How can a nanobody grip a largely helical surface where oily and aromatic side chains lie among charged and polar ones? It has to cover the oily groups while leaving each polar group a partner or access to water. The target posing this problem is an HTH arsR-type domain-containing protein.

Target sequence: MNDDAVFRALADASRRLLLDRLHQHNGQTLVQLCDGLDMTRQAVAKHLAQLEQANLISTQRQGREKRHFLNPVPINEIAERWIGKFERPRLTALSDLKQELERPEGDATR

Starting nanobody (VHH): QWQLVESGGGLVQAGGSLRLSCTASGRTFSDILAGWYRQTAGNEREWVAFIILGTPILYADSVKGRFTISRDNAKNTVYLQMNSLKPEDTAVYYCARLGVDPSTGEAYDYWGQGTPVTVSS

In silico complex, binder last:
Amino acid sequence: MNDDAVFRALADASRRLLLDRLHQHNGQTLVQLCDGLDMTRQAVAKHLAQLEQANLISTQRQGREKRHFLNPVPINEIAERWIGKFERPRLTALSDLKQELERPEGDATR
Amino acid sequence: QWQLVESGGGLVQAGGSLRLSCTASGRTFSDILAGWYRQTAGNEREWVAFIILGTPILYADSVKGRFTISRDNAKNTVYLQMNSLKPEDTAVYYCARLGVDPSTGEAYDYWGQGTPVTVSS
């Protein structure tokens, strides 16, 4: 799948706010993330589920509570491709070759 | 439909400072990534600084410690504070942003028209 799911998850200002909160203080529960927001816990939980579906957060259960952690990988991948538009063609070609060499076996587009 | 208005460029002496601004006009801004790149006379384009959401993530080695990228969401503006300017910083500076349309979820990148900066020795 391409970047569409990540972009759709990031299109909402509340979801971006939640990611910023997790960036500042990782490992928060739903209750902690709701603190100071003009939103219901149900609405925040829905946003967190959408972020998790897009792989923008991960969760870890601690007893009966779920803690949420920022996963920066999808954003970093988008940023790297976007930054690559500005690199010299020669440097970009070397980067593309390195990426192909690191690709897992079984690319079966034939 | 979306326009970026860049400002703050001009002529400055070496060692001086400028602050570039990149303001989106029109609808409320929903960008994810923003950055500045520059094109020097006769040279290829060079990436300068990136910011994700509200956090600077990268600076070119040539500008580390001298340039600072920041964002003011209330004004829909991304800034590049350029201190200790050198003649080598002479370039046309472009604001580039990667945003998402909140009504459709579609992503697009968009670019300013460029603001010239000349640093005299």
């Amino acid at each position: 799948m391409n970047d569409d799911a990540v972009f759709r998850a990031l299109a909402d200002a509340s979801r971006r706010l939640l990611l910023d909160r997790l960036h500042q203080h990782n490992g928060q529960t739903l209750v902690q993330l709701c603190d100071g927001l003009d939103m219901t816990r149900q609405a925040v939980a829905k946003h967190l589920a959408q972020l998790e579906q897009a792989n923008l957060i991960s969760t870890q259960r601690q007893g009966r509570e779920k803690r949420h952690f920022l996963n920066p990988v999808p954003i970093n991948e988008i940023a790297e491709r976007w930054i690559g538009k500005f690199e010299r063609p020669r440097l970009t070609a070397l980067s593309d070759l390195k990426q192909e060499l690191e690709r897992p076996e079984g690319d079966a587009t034939r | 439909q979306w326009q970026l208005v860049e400002s703050g460029g001009g002529l400055v002496q070496a060692g001086g400072s400028l602050r570039l601004s990149c303001t989106a006009s029109g609808r409320t801004f929903s960008d994810i990534l923003a950055g500045w790149y520059r094109q020097t006379a006769g040279n290829e384009r060079e990436w300068v600084a990136f910011i994700i959401l509200g956090t600077p993530i990268l600076y070119a080695d040539s500008v580390k410690g001298r340039f600072t990228i920041s964002r003011d969401n209330a004004k829909n503006t991304v800034y590049l504070q350029m201190n200790s300017l050198k003649p080598e910083d002479t370039a046309v500076y472009y604001c580039a942003r990667l945003g998402v349309d909140p009504s459709t979820g579609e992503a697009y990148d968009y670019w300013g028209q460029g603001t010239p900066v000349t640093v005299s020795s």

Every structure and binding outcome here comes from computation, and none has been measured. Numbering is sequential along each chain and follows no antibody scheme. Target residues are marked as such, and all others belong to the nanobody. Each mutant is built on, and compared with, the best design so far, called the reference.

Problem: How would arginine in place of Leu53 change the predicted interaction with the target?

Solution: It would weaken it. Leu53, in CDR2, rests against target Arg16, and the mutant has no reliable bound model. Leucine can lie along the hydrocarbon stem of an arginine, whereas a second arginine may bring like charges together.

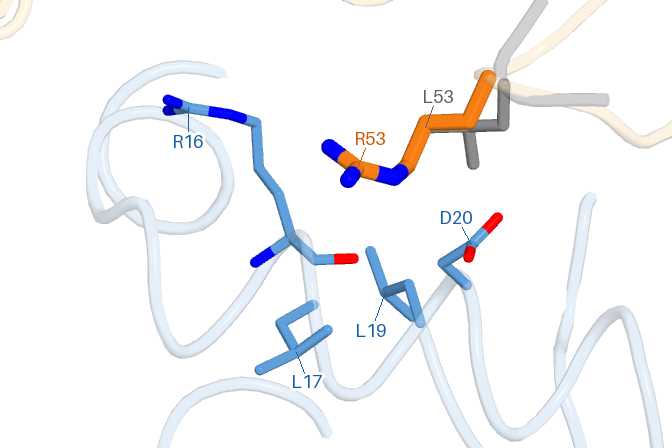
Arginine in place of Leu53, with the old side chain gray, the new one orange, and target Arg16, Leu17, Leu19 and Asp20 blue. Here and below, any dashes link polar atoms that lie close in one sampled model; only those that persist from model to model count as bonds in the text.

Problem: Up, down or flat: how does aspartate in place of Thr104 affect predicted binding?

Solution: Down. Thr104, in CDR3, has no lasting contact with the target, yet the mutant cannot be placed with confidence. The contacts do not explain the loss.

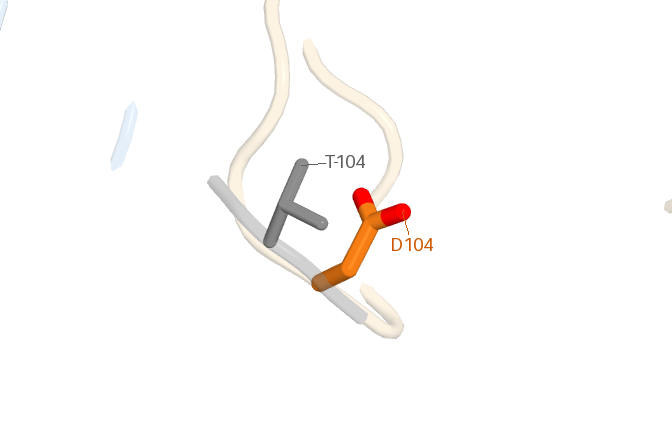
Aspartate in place of Thr104, laid onto the reference pose, with no target residue near enough to draw.

Problem: Do phenylalanine in place of Ser30, glutamine in place of Leu53, methionine in place of Ala96 and leucine in place of Ala107 make a better or a worse predicted binder?

Solution: A worse one, with an uncertain pose. In the reference, Ser30 of CDR1 grazes target Arg16 and Leu53 leans on it, while Ala96 and Ala107 of CDR3 meet target Trp82 and Phe7, respectively. Three larger side chains may crowd the interface, and glutamine is less oily than leucine, but no single edit can be blamed.

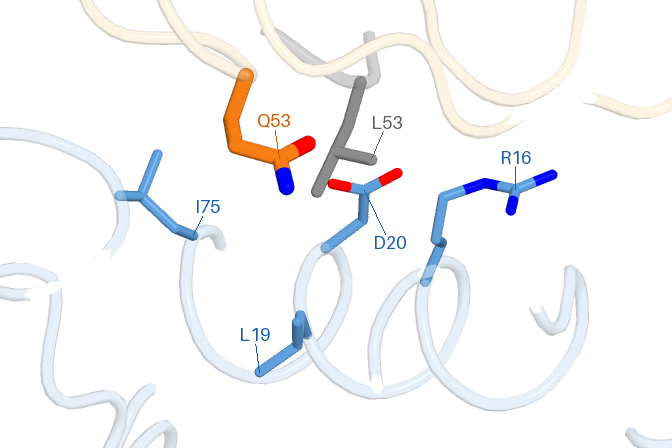
Glutamine in place of Leu53, with target Arg16, Leu19, Asp20 and Ile75.

Problem: Is methionine in place of Pro56 predicted to be an improvement on the reference?

Solution: Yes, a large improvement. Pro56, in CDR2, has no steady contact, whereas methionine reaches target His23, Leu70 and Ile75. Its long, flexible, nonpolar chain plausibly fills a patch that proline leaves uncovered. The pose also shifts: framework Tyr37 now meets target Trp82 and hydrogen-bonds to its backbone, Arg45 meets target Phe86, and Ile52 leaves target Ile75. This mutant becomes the reference.

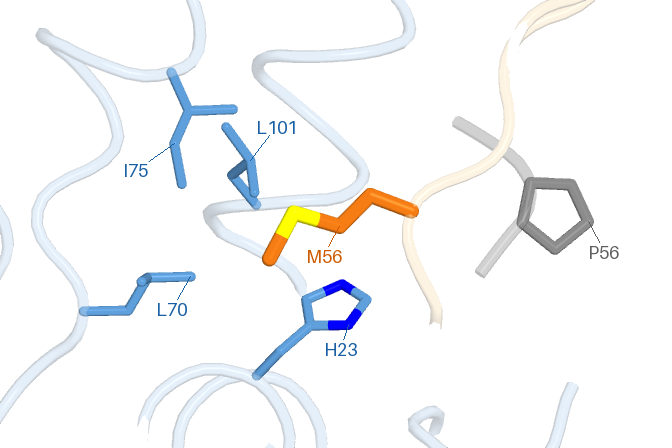
Methionine in place of Pro56, with the earlier binder laid onto the mutant's pose beside target His23, Leu70, Ile75 and Leu101.

Problem: How is the computed favourability of binding affected by leucine in place of Phe50 and phenylalanine in place of Pro102?

Solution: It goes down sharply, and no dependable pose emerges. Phe50, in CDR2, lies against target Trp82 and Ile83, while Pro102, in CDR3, only brushes target Ala11. Losing the broad ring at 50 or the loop-stiffening proline could each be costly, and the two effects are not separated.

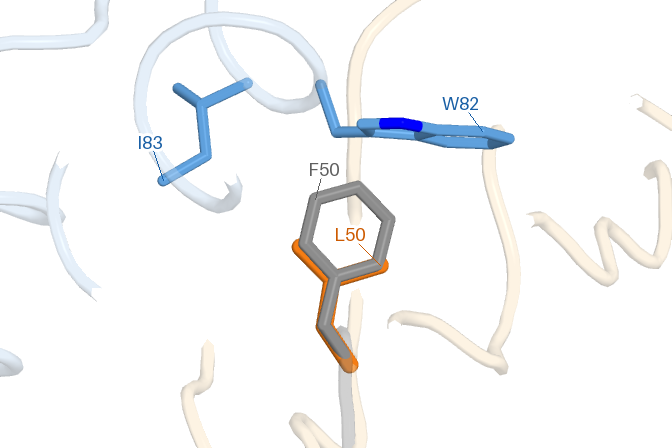
Leucine in place of Phe50, laid onto the reference pose beside target Trp82 and Ile83.

Problem: Do methionine in place of Leu33, alanine in place of Gly54, arginine in place of Tyr59 and lysine in place of Ala96 make a weaker predicted binder?

Solution: Yes, far weaker. In CDR1, Met33 keeps leucine's contact with target Trp82 and adds target Ala79 and Ile83. In CDR2, Ala54 retains the backbone hydrogen bond to target Asp20, and Arg59 newly grazes target Asp96. Lys96 only skims target Trp82 and Phe86, and Tyr37 loses its hold on both. A charge beside these aromatic rings is a plausible culprit, though it is not tested alone.

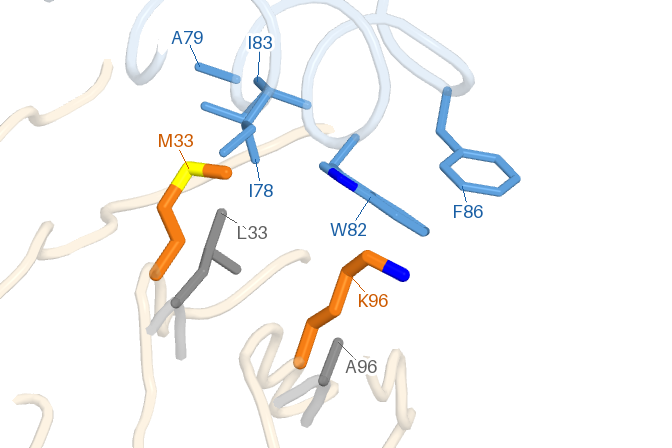
Methionine in place of Leu33 and lysine in place of Ala96, with target Ala79, Trp82, Ile83 and Phe86.

Problem: How would tyrosine in place of Ile32 change the modelled interaction?

Solution: It would weaken it greatly. Ile32, in CDR1, nestles against target Phe7 and Leu10, and the mutant finds no convincing pose. This nonpolar niche probably cannot accommodate a long ring tipped with a hydroxyl.

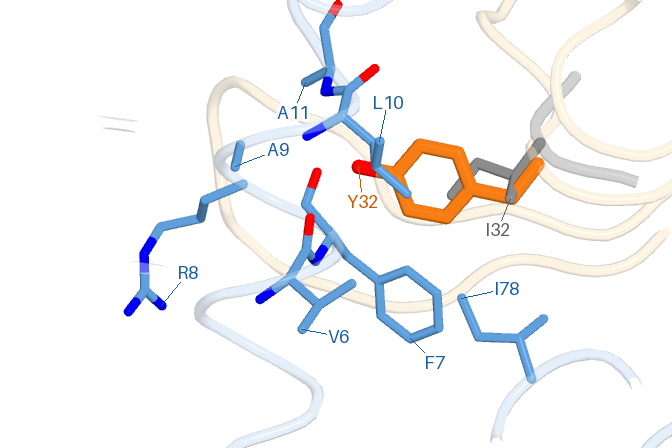
Tyrosine in place of Ile32, laid onto the reference pose near target Phe7, Leu10, Ala11 and Ile78.

Problem: Up, down or flat: how does serine in place of Ala34 affect predicted binding?

Solution: Down, by a lot. Neither side chain at this CDR1 position steadily touches the target. Elsewhere, hydrogen bonds from Gly54 to target Asp20 and from Thr55 to target His23 disappear, as does the contact of Asp109 with target Trp82. Glu44, Arg45 and Ile52 gain contacts with target Arg90, Pro89 and Ile75, respectively, evidently without compensating. The effect appears to be indirect.

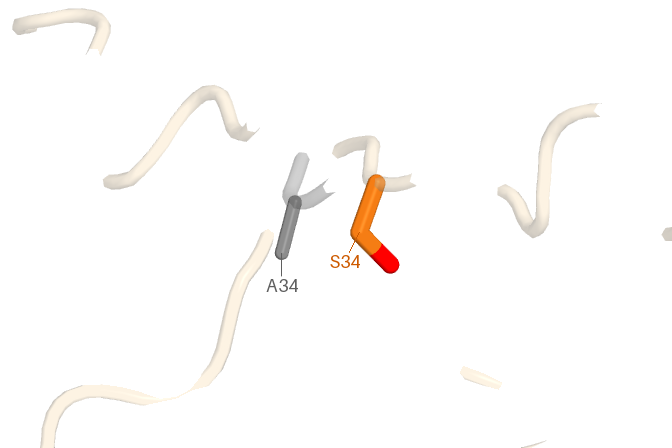
Serine in place of Ala34, with no target residue near enough to draw.

Problem: Does lysine in place of Asp109 make a better or a worse predicted binder?

Solution: A much worse one. Asp109, in CDR3, sits against target Trp82 and forms a salt bridge with target Lys85. The mutant has no trustworthy pose, probably because reversing the charge turns attraction into repulsion.

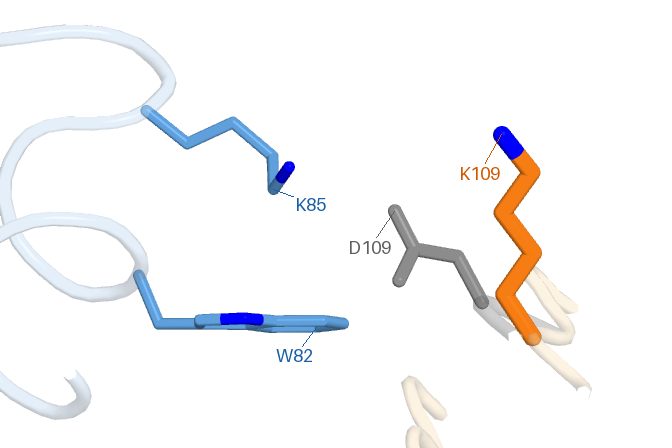
Lysine in place of Asp109, laid onto the reference pose beside target Trp82 and Lys85.

Problem: Are methionine in place of Leu33 and arginine in place of Leu58 together predicted to improve on the reference?

Solution: Yes, they are an improvement. Met33 keeps the contact with target Trp82 and extends to target Ala79. Leu58, in CDR2, only brushes target Ala79 and Ile83, whereas arginine hydrogen-bonds to target Asn76. Framework Trp47 gains a backbone hydrogen bond to target Glu87, while Tyr37 and Trp111 lose packing against target Trp82 and Lys85, respectively. Wider nonpolar coverage and a new polar partner may both help. Both edits enter the reference.

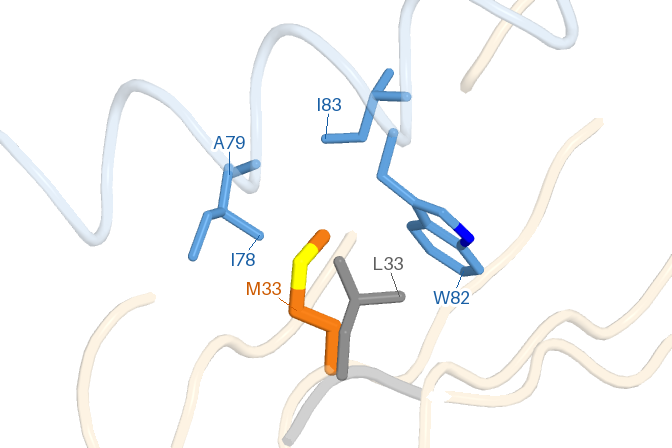
Methionine in place of Leu33, with target Ile78, Ala79, Trp82 and Ile83.

Problem: How is the computed favourability of binding affected by serine in place of Ala34 and arginine in place of Glu106?

Solution: It goes down. Neither position 34 nor position 106, in CDR3, holds a target contact before or after. Thr55 loses its backbone hydrogen bond to target Asp20, while Asp109 gains a hydrogen bond to target Trp82. A disturbance of CDR2 is possible, but the contacts give no firm explanation.

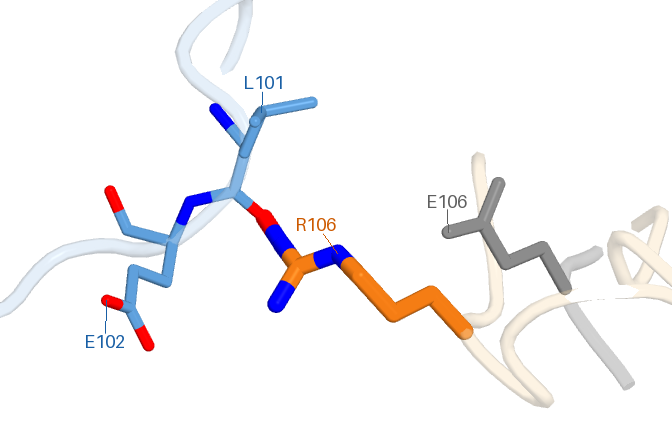
Arginine in place of Glu106, with target Leu101 and Glu102.

Problem: Do serine in place of Ala34, glycine in place of Met56, valine in place of Gly99 and aspartate in place of Ser103 make a weaker predicted binder?

Solution: Yes, weaker. Glycine gives up methionine's contacts with target His23, Leu70 and Ile75, while position 34 and CDR3 positions 99 and 103 stay out of steady contact. The pose shifts, bringing Phe50 onto target Phe86 among other gains, but parting Leu53 from target Leu19 and breaking backbone hydrogen bonds at Trp47 and Thr55. Uncovering the patch beneath Met56 is a likely cause, though the edits are not separated.

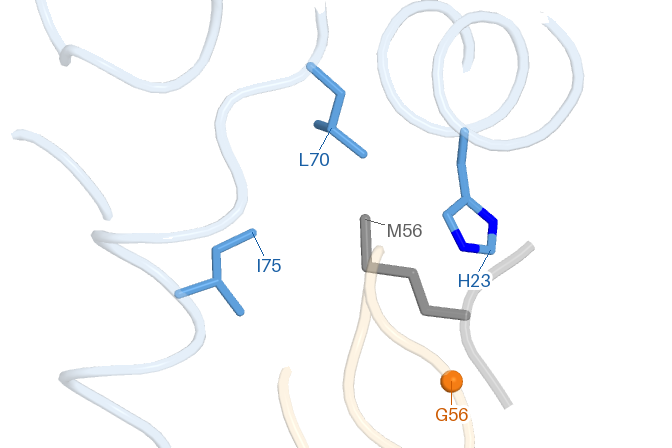
Glycine in place of Met56, with target His23, Leu70 and Ile75.

Problem: How would arginine in place of Gly54, lysine in place of Thr55, phenylalanine in place of Met56 and tryptophan in place of Leu98 change the predicted interaction?

Solution: It would weaken it greatly. Phe56 keeps methionine's partners, and Trp98, in CDR3, still meets target Phe7 and Trp82. The clearest change is polar: Gly54 and Thr55 hydrogen-bond to target Asp20, and Thr55 also to target His23, but their replacements make none of these bonds. Long cationic chains seem ill suited to this close-fitting turn, even beside an aspartate, although the larger rings may share the blame.

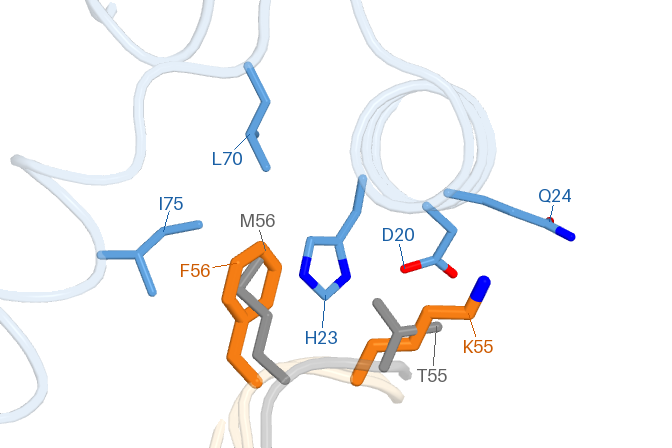
Phenylalanine in place of Met56 and lysine in place of Thr55, with target Asp20, His23, Gln24, Leu70 and Ile75.

Problem: Up, down or flat: how do serine in place of Gly54 and arginine in place of Glu106 affect predicted binding?

Solution: Flat, so the reference stands. Serine preserves glycine's backbone hydrogen bond to target Asp20, and position 106 remains without a steady partner. The turn apparently has room for a small side chain.

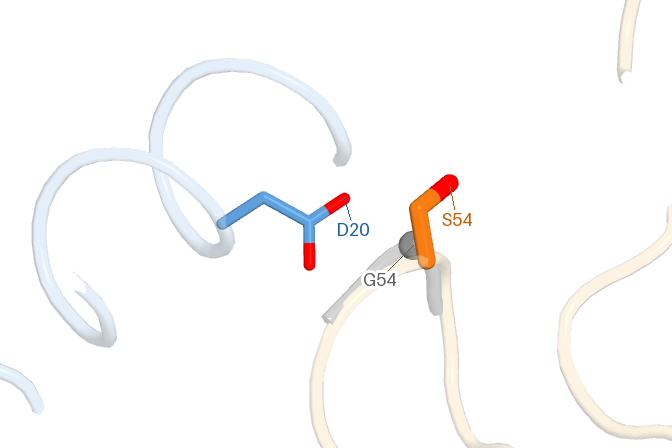
Serine in place of Gly54, with target Asp20.

Problem: Does arginine in place of Glu106, on its own, make a better or a worse predicted binder?

Solution: Neither; it stays comparable and is not kept. Neither side chain engages the target, which probably explains why this charge reversal is tolerated. The result also points to Ser34 as the liability in their earlier pairing.

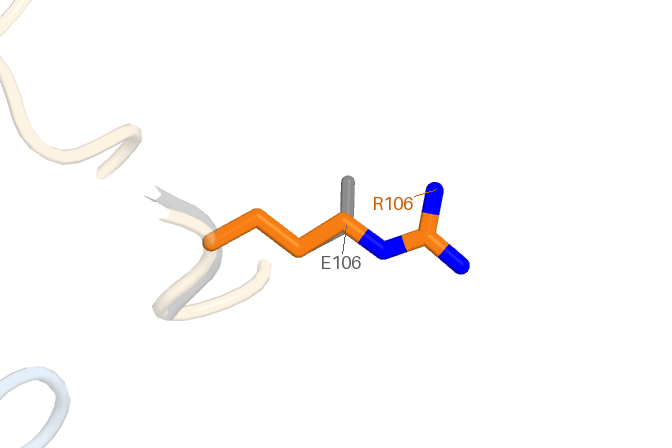
Arginine in place of Glu106, with no target residue near enough to draw.

Problem: Are tryptophan in place of Met33 and tyrosine in place of Ala96 predicted to improve on the reference?

Solution: No, they are a large step backward. Trp33 adds target Ile78 to methionine's contacts, but Tyr96 merely grazes target Trp82, against which alanine fits closely. Hydrogen bonds from Ser30 to target Arg16 and from the Thr55 backbone to target Asp20 are lost. One or both bulky rings may prop the surfaces apart.

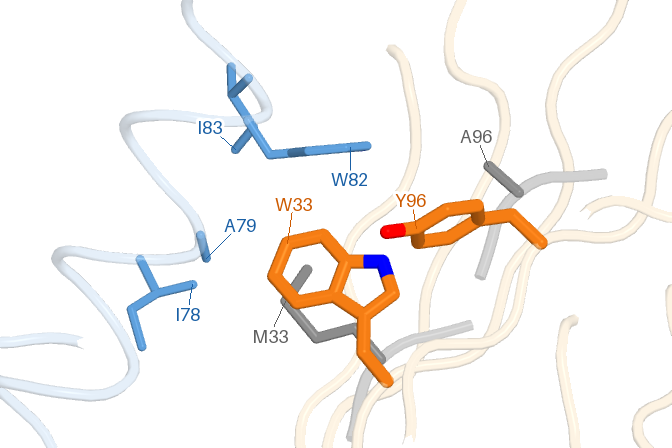
Tryptophan in place of Met33 and tyrosine in place of Ala96, with target Ile78, Ala79, Trp82 and Ile83.

Problem: How is the computed favourability of binding affected by alanine in place of Ser30, serine in place of Ala34, serine in place of Gly54 and valine in place of Gly99?

Solution: It goes up, and all four edits enter the reference. Ser54 adds a side-chain hydrogen bond to target Asp20 alongside the backbone one. Ala30 stays against target Ala11 but gives up serine's hydrogen bonds to that residue's backbone and to target Arg16. Ser34 now brushes target Trp82, Val99 has no steady contact, and Ile32 leaves target Phe7. The extra bond may help, yet Ser54 earlier appears in a neutral mutant and Ser34 in losing ones, so the gain seems to depend on the combination.

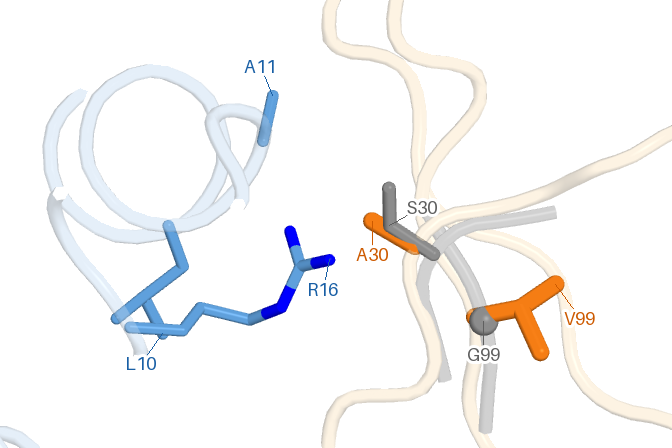
Alanine in place of Ser30 and valine in place of Gly99, with target Leu10, Ala11 and Arg16.

Problem: Does aspartate in place of Ile32 make a weaker predicted binder?

Solution: Yes, far weaker. Ile32 rests on target Leu10, and the mutant cannot be reliably positioned. A carboxylate there would presumably shed water for little return. Together with the tyrosine result, this suggests that both shape and nonpolar character matter.

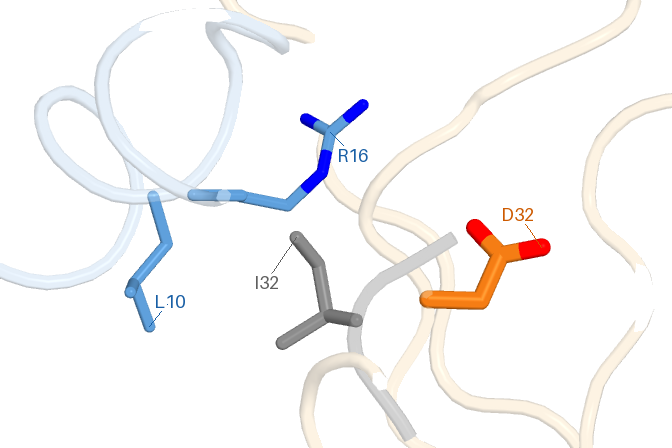
Aspartate in place of Ile32, with target Leu10 and Arg16.

The best design overall carries Ala30, Met33, Ser34, Ser54, Met56, Arg58 and Val99. It has a confidently modelled interface and is predicted to bind far better than the starting nanobody.

Its sequence: QWQLVESGGGLVQAGGSLRLSCTASGRTFADIMSGWYRQTAGNEREWVAFIILSTMIRYADSVKGRFTISRDNAKNTVYLQMNSLKPEDTAVYYCARLVVDPSTGEAYDYWGQGTPVTVSS

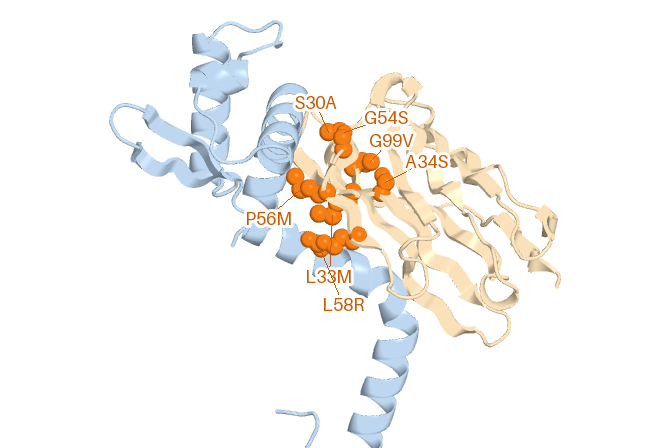
The whole final complex, with the target pale blue, the nanobody pale orange and the side chains that differ from the start as orange spheres.

The predictions favour a binder that covers this target's nonpolar patches without crowding them. Ile32 meets target Leu10, while Leu98, Val100 and Ala107 gather around target Phe7. Met33, Phe50 and a small Ala96, helped by framework Tyr37 and Trp47, cover the helix bearing target Trp82, Ile83 and Phe86. Leu53 lies along target Arg16 and Leu19. The clearest single gain is a flexible, nonpolar methionine at 56, reaching target His23, Leu70 and Ile75.

Around these patches, the predictions favour well-matched polar groups: small hydrogen-bonding residues at 54 and 55 for target Asp20 and His23, an acid at 109 for target Lys85, and possibly arginine at 58 for target Asn76. They disfavour a large ring or an acid at 32 and a positive charge at 53 or 109. Less certainly, since these edits come in groups, they also disfavour bulk at 96, long cations at 54 and 55, and loss of the ring at 50. Serine at 34 is best judged together with the edits that accompany it.